Designing an antibody Fv against an IS110 family transposase

The target is a bacterial transposase of the IS110 family, and the sequence used here may be only one domain of it. The site combines a short helix, the loop after it and neighboring strands, with a mixture of hydrophobic and charged side chains.

Target sequence: MKFYIKQHKYYCSIDLHTRSMYVCILDSKSQVKFHKNIKTSPDALMKAIKPYLDDLVVAHVLPALGSRFL

Starting Fv: VH: EVKLEESGGGLVQPGGSMKLSCATSGFTSVYYSVDWVRQSPEKGLEWVAEIMTFLGFSATYYAESVKGRFTISRDDSKRRVYLQMNTLRAEDTGIYYCTGNQQGIRGFAYWGQGTLVTVSA VL: DVVMTQTPLSLPVSLGNQASISCRSSQSLVDENGNTYLHWYLQKPGQSPKLLIYKVSNRYSGVPDRFSGSGSGTDFTLKISRVEAEDLGVYFCSQTSLDSSTFGSGTKLEIK

Predicted starting complex, target first:
Amino acid sequence: MKFYIKQHKYYCSIDLHTRSMYVCILDSKSQVKFHKNIKTSPDALMKAIKPYLDDLVVAHVLPALGSRFL
Amino acid sequence: EVKLEESGGGLVQPGGSMKLSCATSGFTSVYYSVDWVRQSPEKGLEWVAEIMTFLGFSATYYAESVKGRFTISRDDSKRRVYLQMNTLRAEDTGIYYCTGNQQGIRGFAYWGQGTLVTVSA
Amino acid sequence: DVVMTQTPLSLPVSLGNQASISCRSSQSLVDENGNTYLHWYLQKPGQSPKLLIYKVSNRYSGVPDRFSGSGSGTDFTLKISRVEAEDLGVYFCSQTSLDSSTFGSGTKLEIK
Repeated sequence: MKFYIKQHKYYCSIDLHTRSMYVCILDSKSQVKFHKNIKTSPDALMKAIKPYLDDLVVAHVLPALGSRFL
Repeated sequence: EVKLEESGGGLVQPGGSMKLSCATSGFTSVYYSVDWVRQSPEKGLEWVAEIMTFLGFSATYYAESVKGRFTISRDDSKRRVYLQMNTLRAEDTGIYYCTGNQQGIRGFAYWGQGTLVTVSA
Repeated sequence: DVVMTQTPLSLPVSLGNQASISCRSSQSLVDENGNTYLHWYLQKPGQSPKLLIYKVSNRYSGVPDRFSGSGSGTDFTLKISRVEAEDLGVYFCSQTSLDSSTFGSGTKLEIK
């Protein structure tokens, strides 16, 4: 039941753990733009995503959102 | 619709402190930023500080002229962003705007009305 | 730090004529992904600045098509094809980097 699904330039997926998170950013052609395990910290996350903020959507976050990290 | 409203400006002596507040509403993206930009006749528009937010994480950035003296922070429960200004100098005088952006632009898309800060004996 | 230089500082123009404002940066504004975060603002008398153009040439919502932006690298231009009375004010360019922003000194558009 969808009228329109907007394509985005970048898709971000995060596998979040207490001390580290695995961040993957793909473009609209599924090419890897960023794919690293980084420290679980705001500064590390912002540095990773900032070059891609033109049109970034979060595809999924594991574990499921609702945690105190958000 | 994003709305920003500043408060807390006024007169303060050099070396004094002041805390500005920005009421925020209407941000809908998982990413947004709130910035302080000030304006004076001598310097024109000058970016002061940024707090950017992504998925509940926040990072802060400061202009060199205010590092160590100013602190930007947020309180999500009150939907406010603050600028704590310490060790104020005459050159900090100006109209302080709360500005903001959400993804796609990286410019200052939303502006409050401004609050005047005067640092004078 | 990136320095933004605007010319002219004052621009008198007759209604209906074209106006052109220049902005030059001290270093290239092109990032590693090919994006250029150069923006234009208008501050009308007694008002806060408002975004006109973002990322060199993109008109912000509600901005008339008589406003256009162009340029690359270090040299950028805002053009107003047919100046109207409501275009009066001060125009600023700015750049945004990953950890800072800087503004030009402004260009005051005056109607003759």

All structures and outcomes described here are computed predictions, not laboratory measurements. Binder residues carry H: or L: for the heavy or light chain, and target residues have no prefix. Numbering is sequential along each chain and follows no antibody scheme.

The starting design serves as the current lead. Trial 1 changes H:phenylalanine 54 to leucine in CDR-H2, where the ring lies against Leu45, Met46, Ile49, Leu56 and Val58. The variant scores far below the lead and cannot be placed reliably on the target. Leucine is also hydrophobic, so the ring's size and flat shape probably matter.

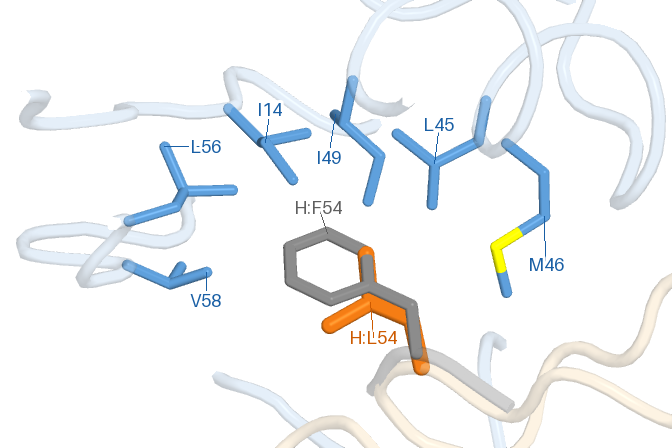
H:phenylalanine 54 (gray) to leucine (orange), with target residues including Leu45, Ile49 and Val58 in blue. These views use one predicted model apiece and draw its polar contacts as dashes; only those that persist from model to model count as bonds in the text.

Trial 2 changes L:valine 30 to leucine, at a CDR-L1 position with no lasting target contact. It scores about level with the lead and is not kept. Leucine finds no steady partner either.

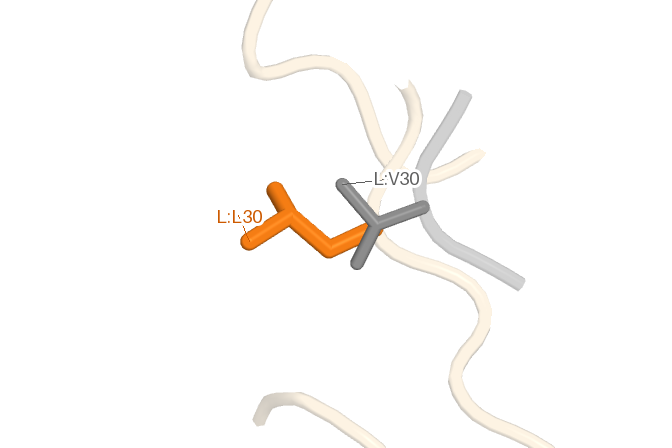
L:valine 30 to leucine, with no target residue near enough to draw.

Trial 3 combines H:glycine 56 to threonine with H:serine 58 to phenylalanine in CDR-H2. The glycine makes no consistent contact, while the serine grazes Pro42 and Met46. The pair scores below the lead. Its placement is uncertain; added bulk may disturb the loop, but neither edit can be singled out.

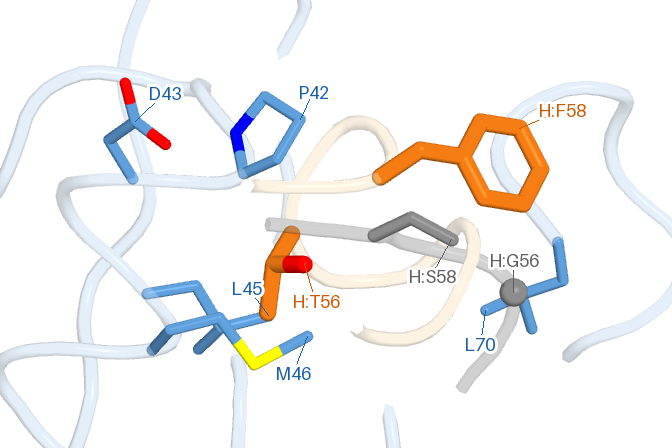
H:glycine 56 to threonine and H:serine 58 to phenylalanine, overlaid on the earlier pose near Pro42 and Met46.

Trial 4 changes H:serine 58 to glycine, removing the side chain beside Pro42 and Met46. This scores far below the lead, with no dependable binding geometry. Because the serine touches so little, its role may be to maintain the loop's shape.

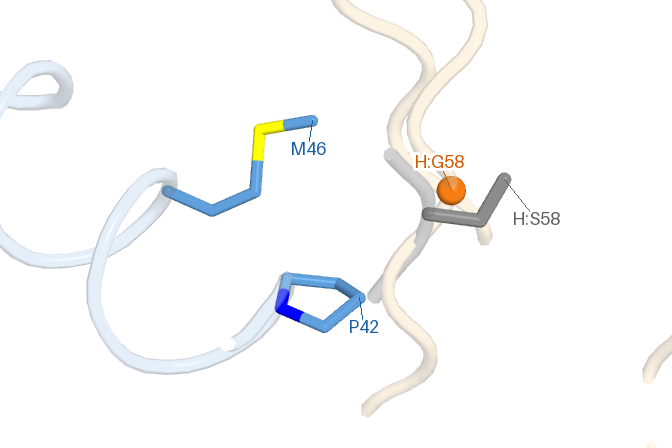
H:serine 58 to glycine, beside Pro42 and Met46.

Trial 5 makes two CDR-H2 edits, H:threonine 53 to valine and H:phenylalanine 57 to tryptophan. The threonine brushes Met46, and the phenylalanine rests on Pro42, Leu45 and Phe69. Scoring above the start, this design becomes the current lead. Valine still only brushes Met46, whereas tryptophan spreads across Leu16, Met21, Thr40, Ser41, Pro42 and Leu45. The broader ring is a plausible reason, although the edits are not tested separately.

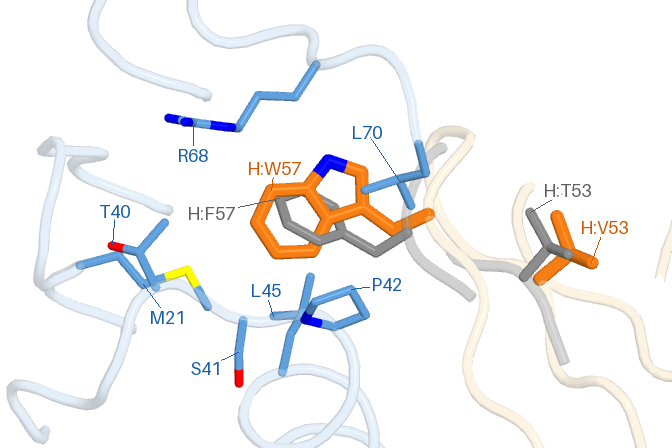
H:phenylalanine 57 to tryptophan and H:threonine 53 to valine, with Met21, Pro42 and Leu45.

Trial 6 changes H:tryptophan 57 to leucine, replacing the ring that covers the patch around Pro42. The result scores below the new lead. Leucine reaches only Leu65 and Phe69, which suggests that spanning the patch takes a large side chain.

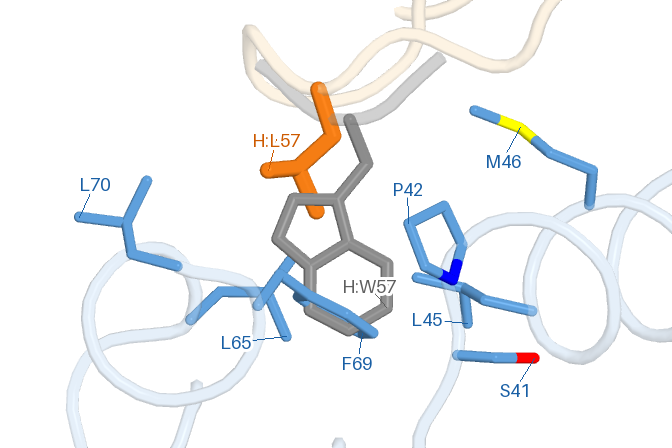
H:tryptophan 57 to leucine, near Pro42, Leu65 and Phe69.

Trial 7 pairs H:phenylalanine 54 to tyrosine, in the hydrophobic pocket around Ile49, with L:tyrosine 37 to phenylalanine, where CDR-L1 hydrogen-bonds to Asp54. Together they score far below the lead, and no trustworthy pose emerges. Burying a hydroxyl among nonpolar residues could be costly, but its effect cannot be separated from that of the light-chain edit.

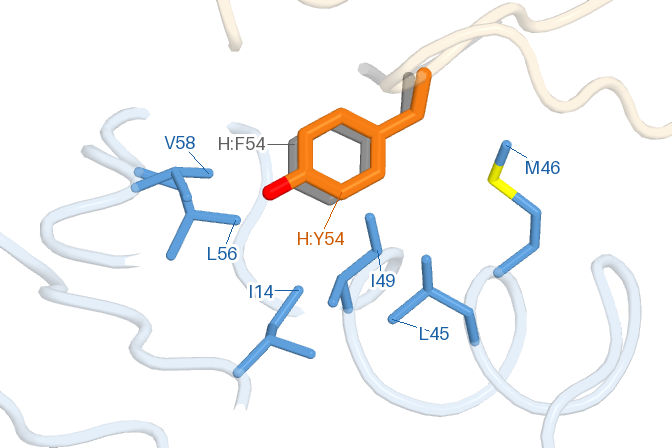
H:phenylalanine 54 to tyrosine, among Leu45, Ile49 and Val58.

Trial 8 changes H:valine 30 to asparagine and H:phenylalanine 54 to arginine. The CDR-H1 valine skims Leu56 and Val58, both also touched by the phenylalanine. This variant scores far below the lead. Its contacts are unresolved, though a charged side chain would be expected to suit the pocket poorly.

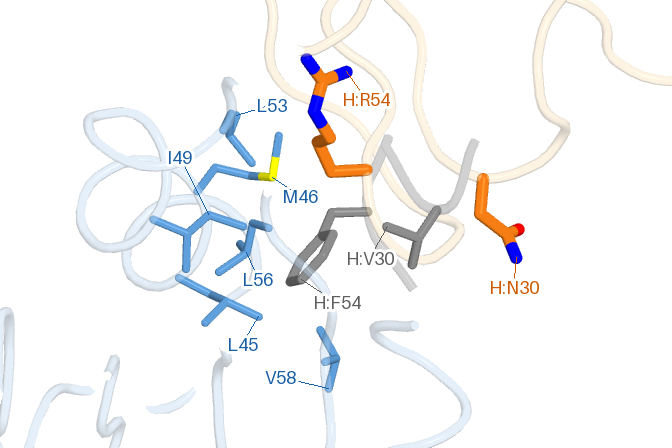
H:phenylalanine 54 to arginine and H:valine 30 to asparagine, near Ile49, Leu56 and Val58.

Trial 9 brings together H:phenylalanine 54 to tryptophan, H:leucine 55 to isoleucine and L:aspartate 99 to asparagine. The phenylalanine occupies the pocket, the leucine meets Val58, and the CDR-L3 aspartate grazes Lys50. The combination scores far below the lead. Without a reliable pose, the cause remains open.

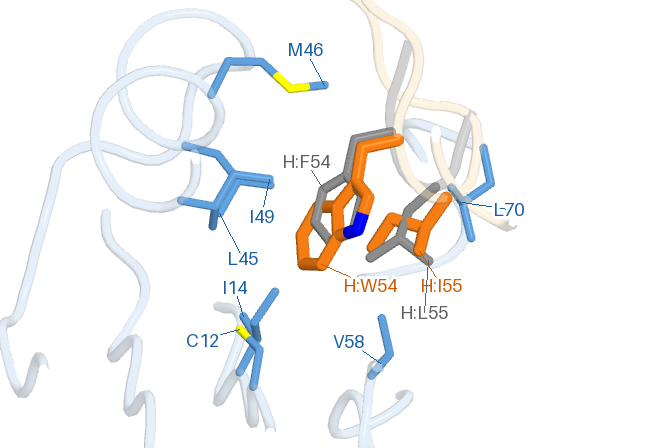
H:phenylalanine 54 to tryptophan and H:leucine 55 to isoleucine, with Ile49, Val58 and Leu70.

Trial 10 changes H:phenylalanine 54 to histidine in the pocket, along with L:asparagine 33 to serine and L:tyrosine 37 to tryptophan. The asparagine hydrogen-bonds to the Pro51 backbone and touches Tyr52, while the tyrosine bonds to Asp54. The design scores far below the lead, and its position is uncertain. Histidine's polarity may contribute, as may either CDR-L1 edit.

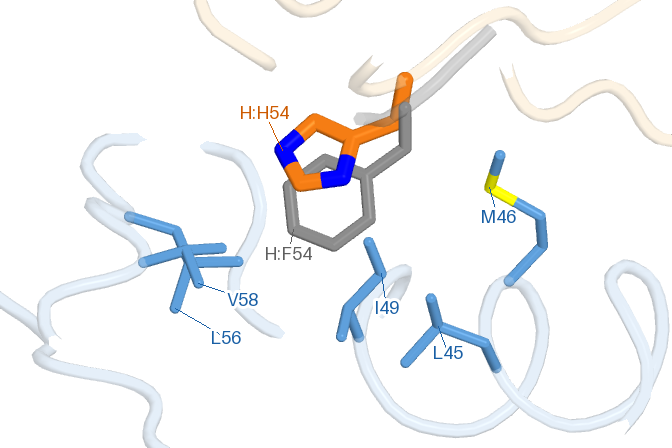
H:phenylalanine 54 to histidine, among Met46, Ile49 and Leu56.

Trial 11 tests H:phenylalanine 54 to tryptophan alone in the same pocket. It scores below the lead. Tryptophan keeps the old contacts and adds Cys12 and Ile14, but the backbone hydrogen bond between H:Gly104 and Leu53 disappears. The larger ring may shift the binder, so extra contact in one place can cost an interaction elsewhere.

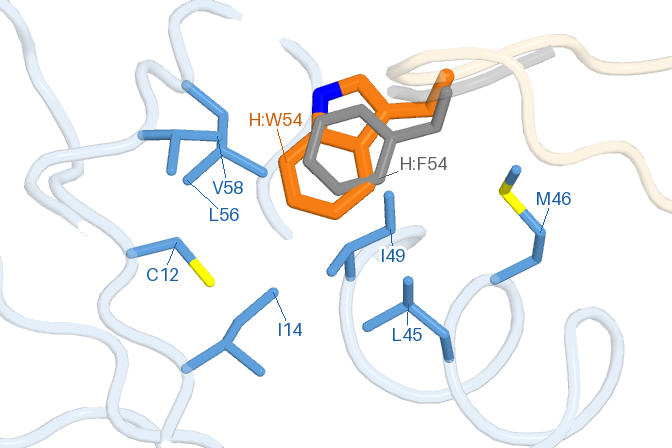
H:phenylalanine 54 to tryptophan, with Cys12, Ile14 and Ile49.

Trial 12 changes H:glutamine 103 to proline in CDR-H3. The glutamine lies against Leu53 and Leu56 and hydrogen-bonds to the Leu56 backbone. The edit scores below the lead. Proline merely grazes Asp54, and H:Gly104 loses its bond to Leu53. A new packing contact between L:Tyr37 and Asp54 apparently cannot compensate for these losses.

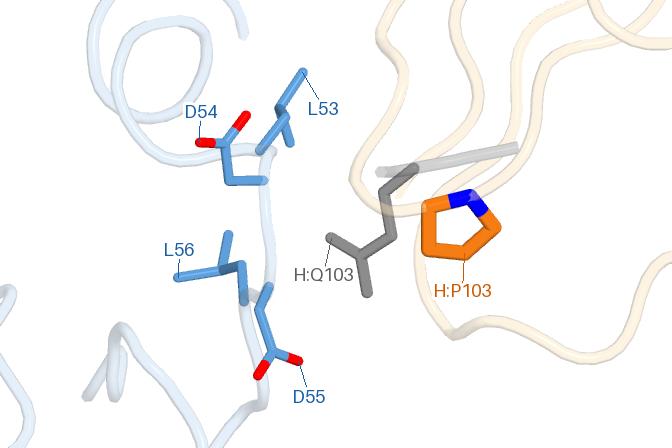
H:glutamine 103 to proline, beside Leu53, Asp54 and Leu56.

Trial 13 changes L:tyrosine 37 to proline, replacing a hydrogen-bond partner of Asp54. It scores about the same as the lead, which keeps tyrosine. Proline has no stable contact, but L:Ser97 gains a backbone hydrogen bond to Lys50 and L:Leu98 reaches Lys47, perhaps offsetting the loss.

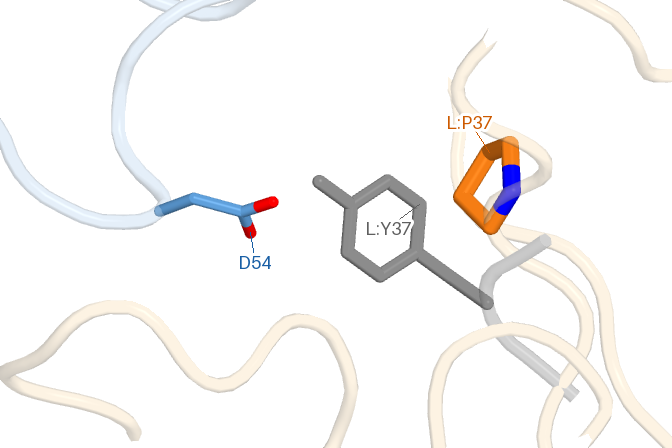
L:tyrosine 37 to proline, near Asp54.

Trial 14 combines H:valine 30 to isoleucine, H:methionine 52 to alanine and H:asparagine 101 to serine. The valine skims Leu56 and Val58, the methionine lies against Met46 and Lys50, and the asparagine has no regular partner. This design scores above the current lead and replaces it. Isoleucine settles against Val57 and Val58, alanine retains only Met46, and serine remains unengaged. Better strand packing or less crowding near the helix could explain the gain, but no edit is isolated.

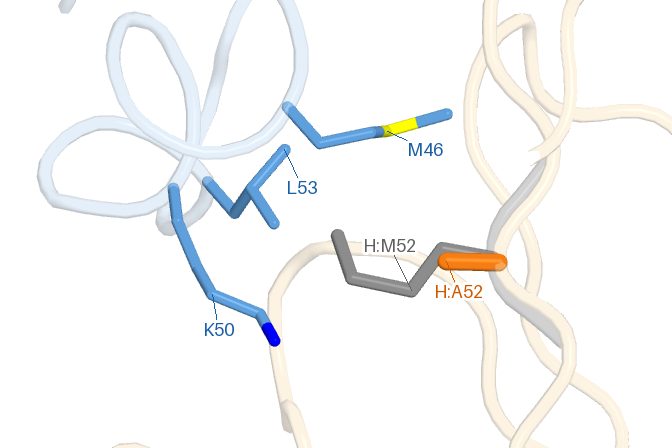
H:methionine 52 to alanine, with Met46, Lys50 and Leu53.

Trial 15 changes L:aspartate 31 to glycine, where CDR-L1 lightly touches Pro51. The variant scores above the lead and is carried forward. Glycine makes no lasting contact. Elsewhere, H:Tyr61 meets Lys50, and H:Arg106 shifts its packing from Lys50 to Leu53, with its positive charge now close to the lysine's. These contacts do not clearly explain the improvement.

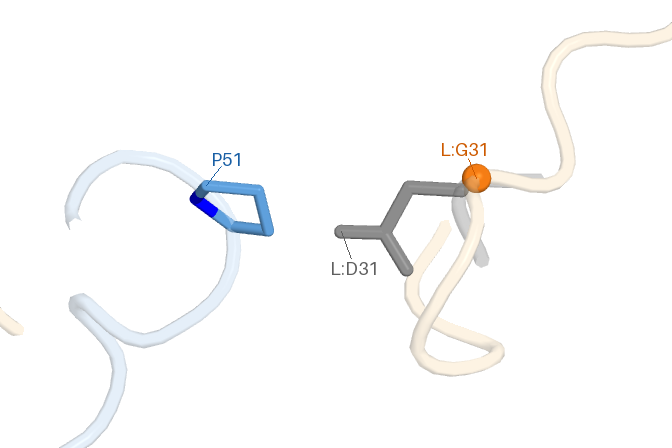
L:aspartate 31 to glycine, beside Pro51.

Trial 16 changes L:leucine 98 to aspartate in CDR-L3. The leucine rests against Lys47 and Lys50, and its backbone hydrogen-bonds to Lys50. The two designs score about level, so leucine stays. Aspartate retains both interactions with Lys50 but forms no salt bridge, suggesting that the backbone matters more here than the side chain.

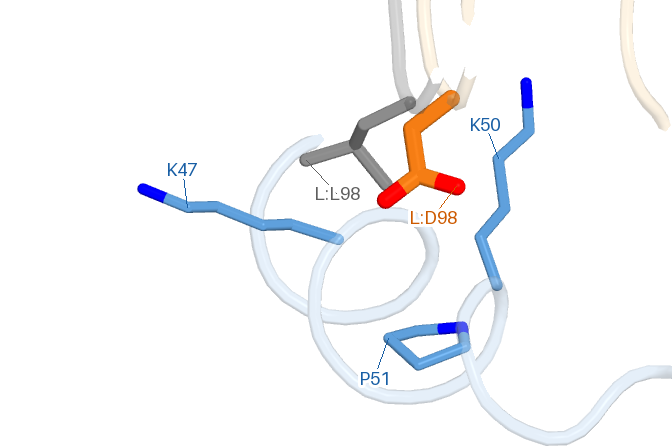
L:leucine 98 to aspartate, with Lys47, Lys50 and Pro51.

Trial 17 changes H:alanine 52 to leucine, H:glutamine 103 to glycine and L:threonine 96 to glutamate. The alanine touches Met46, the glutamine engages Leu53 and Leu56, and the threonine has no persistent contact. The trio scores far below the lead and yields no credible pose. Loss of the glutamine's hydrogen bond is one possible cause among several.

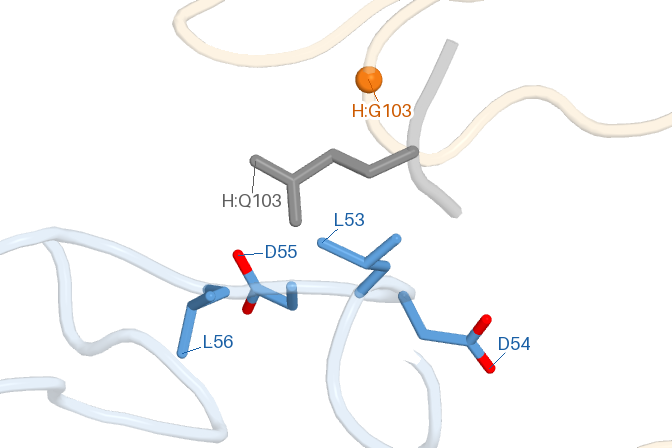
H:glutamine 103 to glycine, near Leu53, Asp54 and Leu56.

The best design overall comes from trial 15. It carries H:Ile30, H:Ala52, H:Val53, H:Trp57, H:Ser101 and L:Gly31, and it scores far above the start, with moderate confidence in its predicted interface.

Final Fv: VH: EVKLEESGGGLVQPGGSMKLSCATSGFTSIYYSVDWVRQSPEKGLEWVAEIAVFLGWSATYYAESVKGRFTISRDDSKRRVYLQMNTLRAEDTGIYYCTGSQQGIRGFAYWGQGTLVTVSA VL: DVVMTQTPLSLPVSLGNQASISCRSSQSLVGENGNTYLHWYLQKPGQSPKLLIYKVSNRYSGVPDRFSGSGSGTDFTLKISRVEAEDLGVYFCSQTSLDSSTFGSGTKLEIK

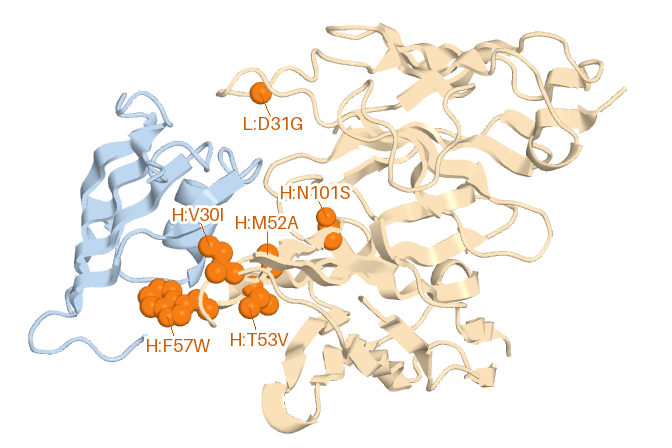
The final complex, with the target pale blue, the binder pale orange and the changed side chains as orange spheres.

Against this target, the predictions favor a hydrophobic CDR-H2 with two well-fitted aromatic rings. H:Phe54 occupies the pocket between helix and strand, and every variant that replaces it scores lower, whether the substitute is smaller, larger, polar or charged. The patch around Pro42 appears to suit the broad ring of H:Trp57 better than leucine. H:Ser58 is worth keeping despite its slight contact, while H:Ile30 and H:Ala52 have support only as part of a group.

The predictions also favor polar partners for the target's exposed backbone, notably H:Gln103 at Leu56 and H:Gly104 at Leu53. Salt bridges from H:Glu50 to Lys50 and L:Lys55 to Asp54 appear in the final model but are untested. The light chain prefers glycine to aspartate at position 31 and tolerates the single edits tried at 30, 37 and 98. The changes to avoid, on this computed evidence, are replacing H:Phe54, shrinking H:Trp57, exchanging H:Ser58 for glycine and disrupting the hydrogen bonds from CDR-H3 to the target's backbone.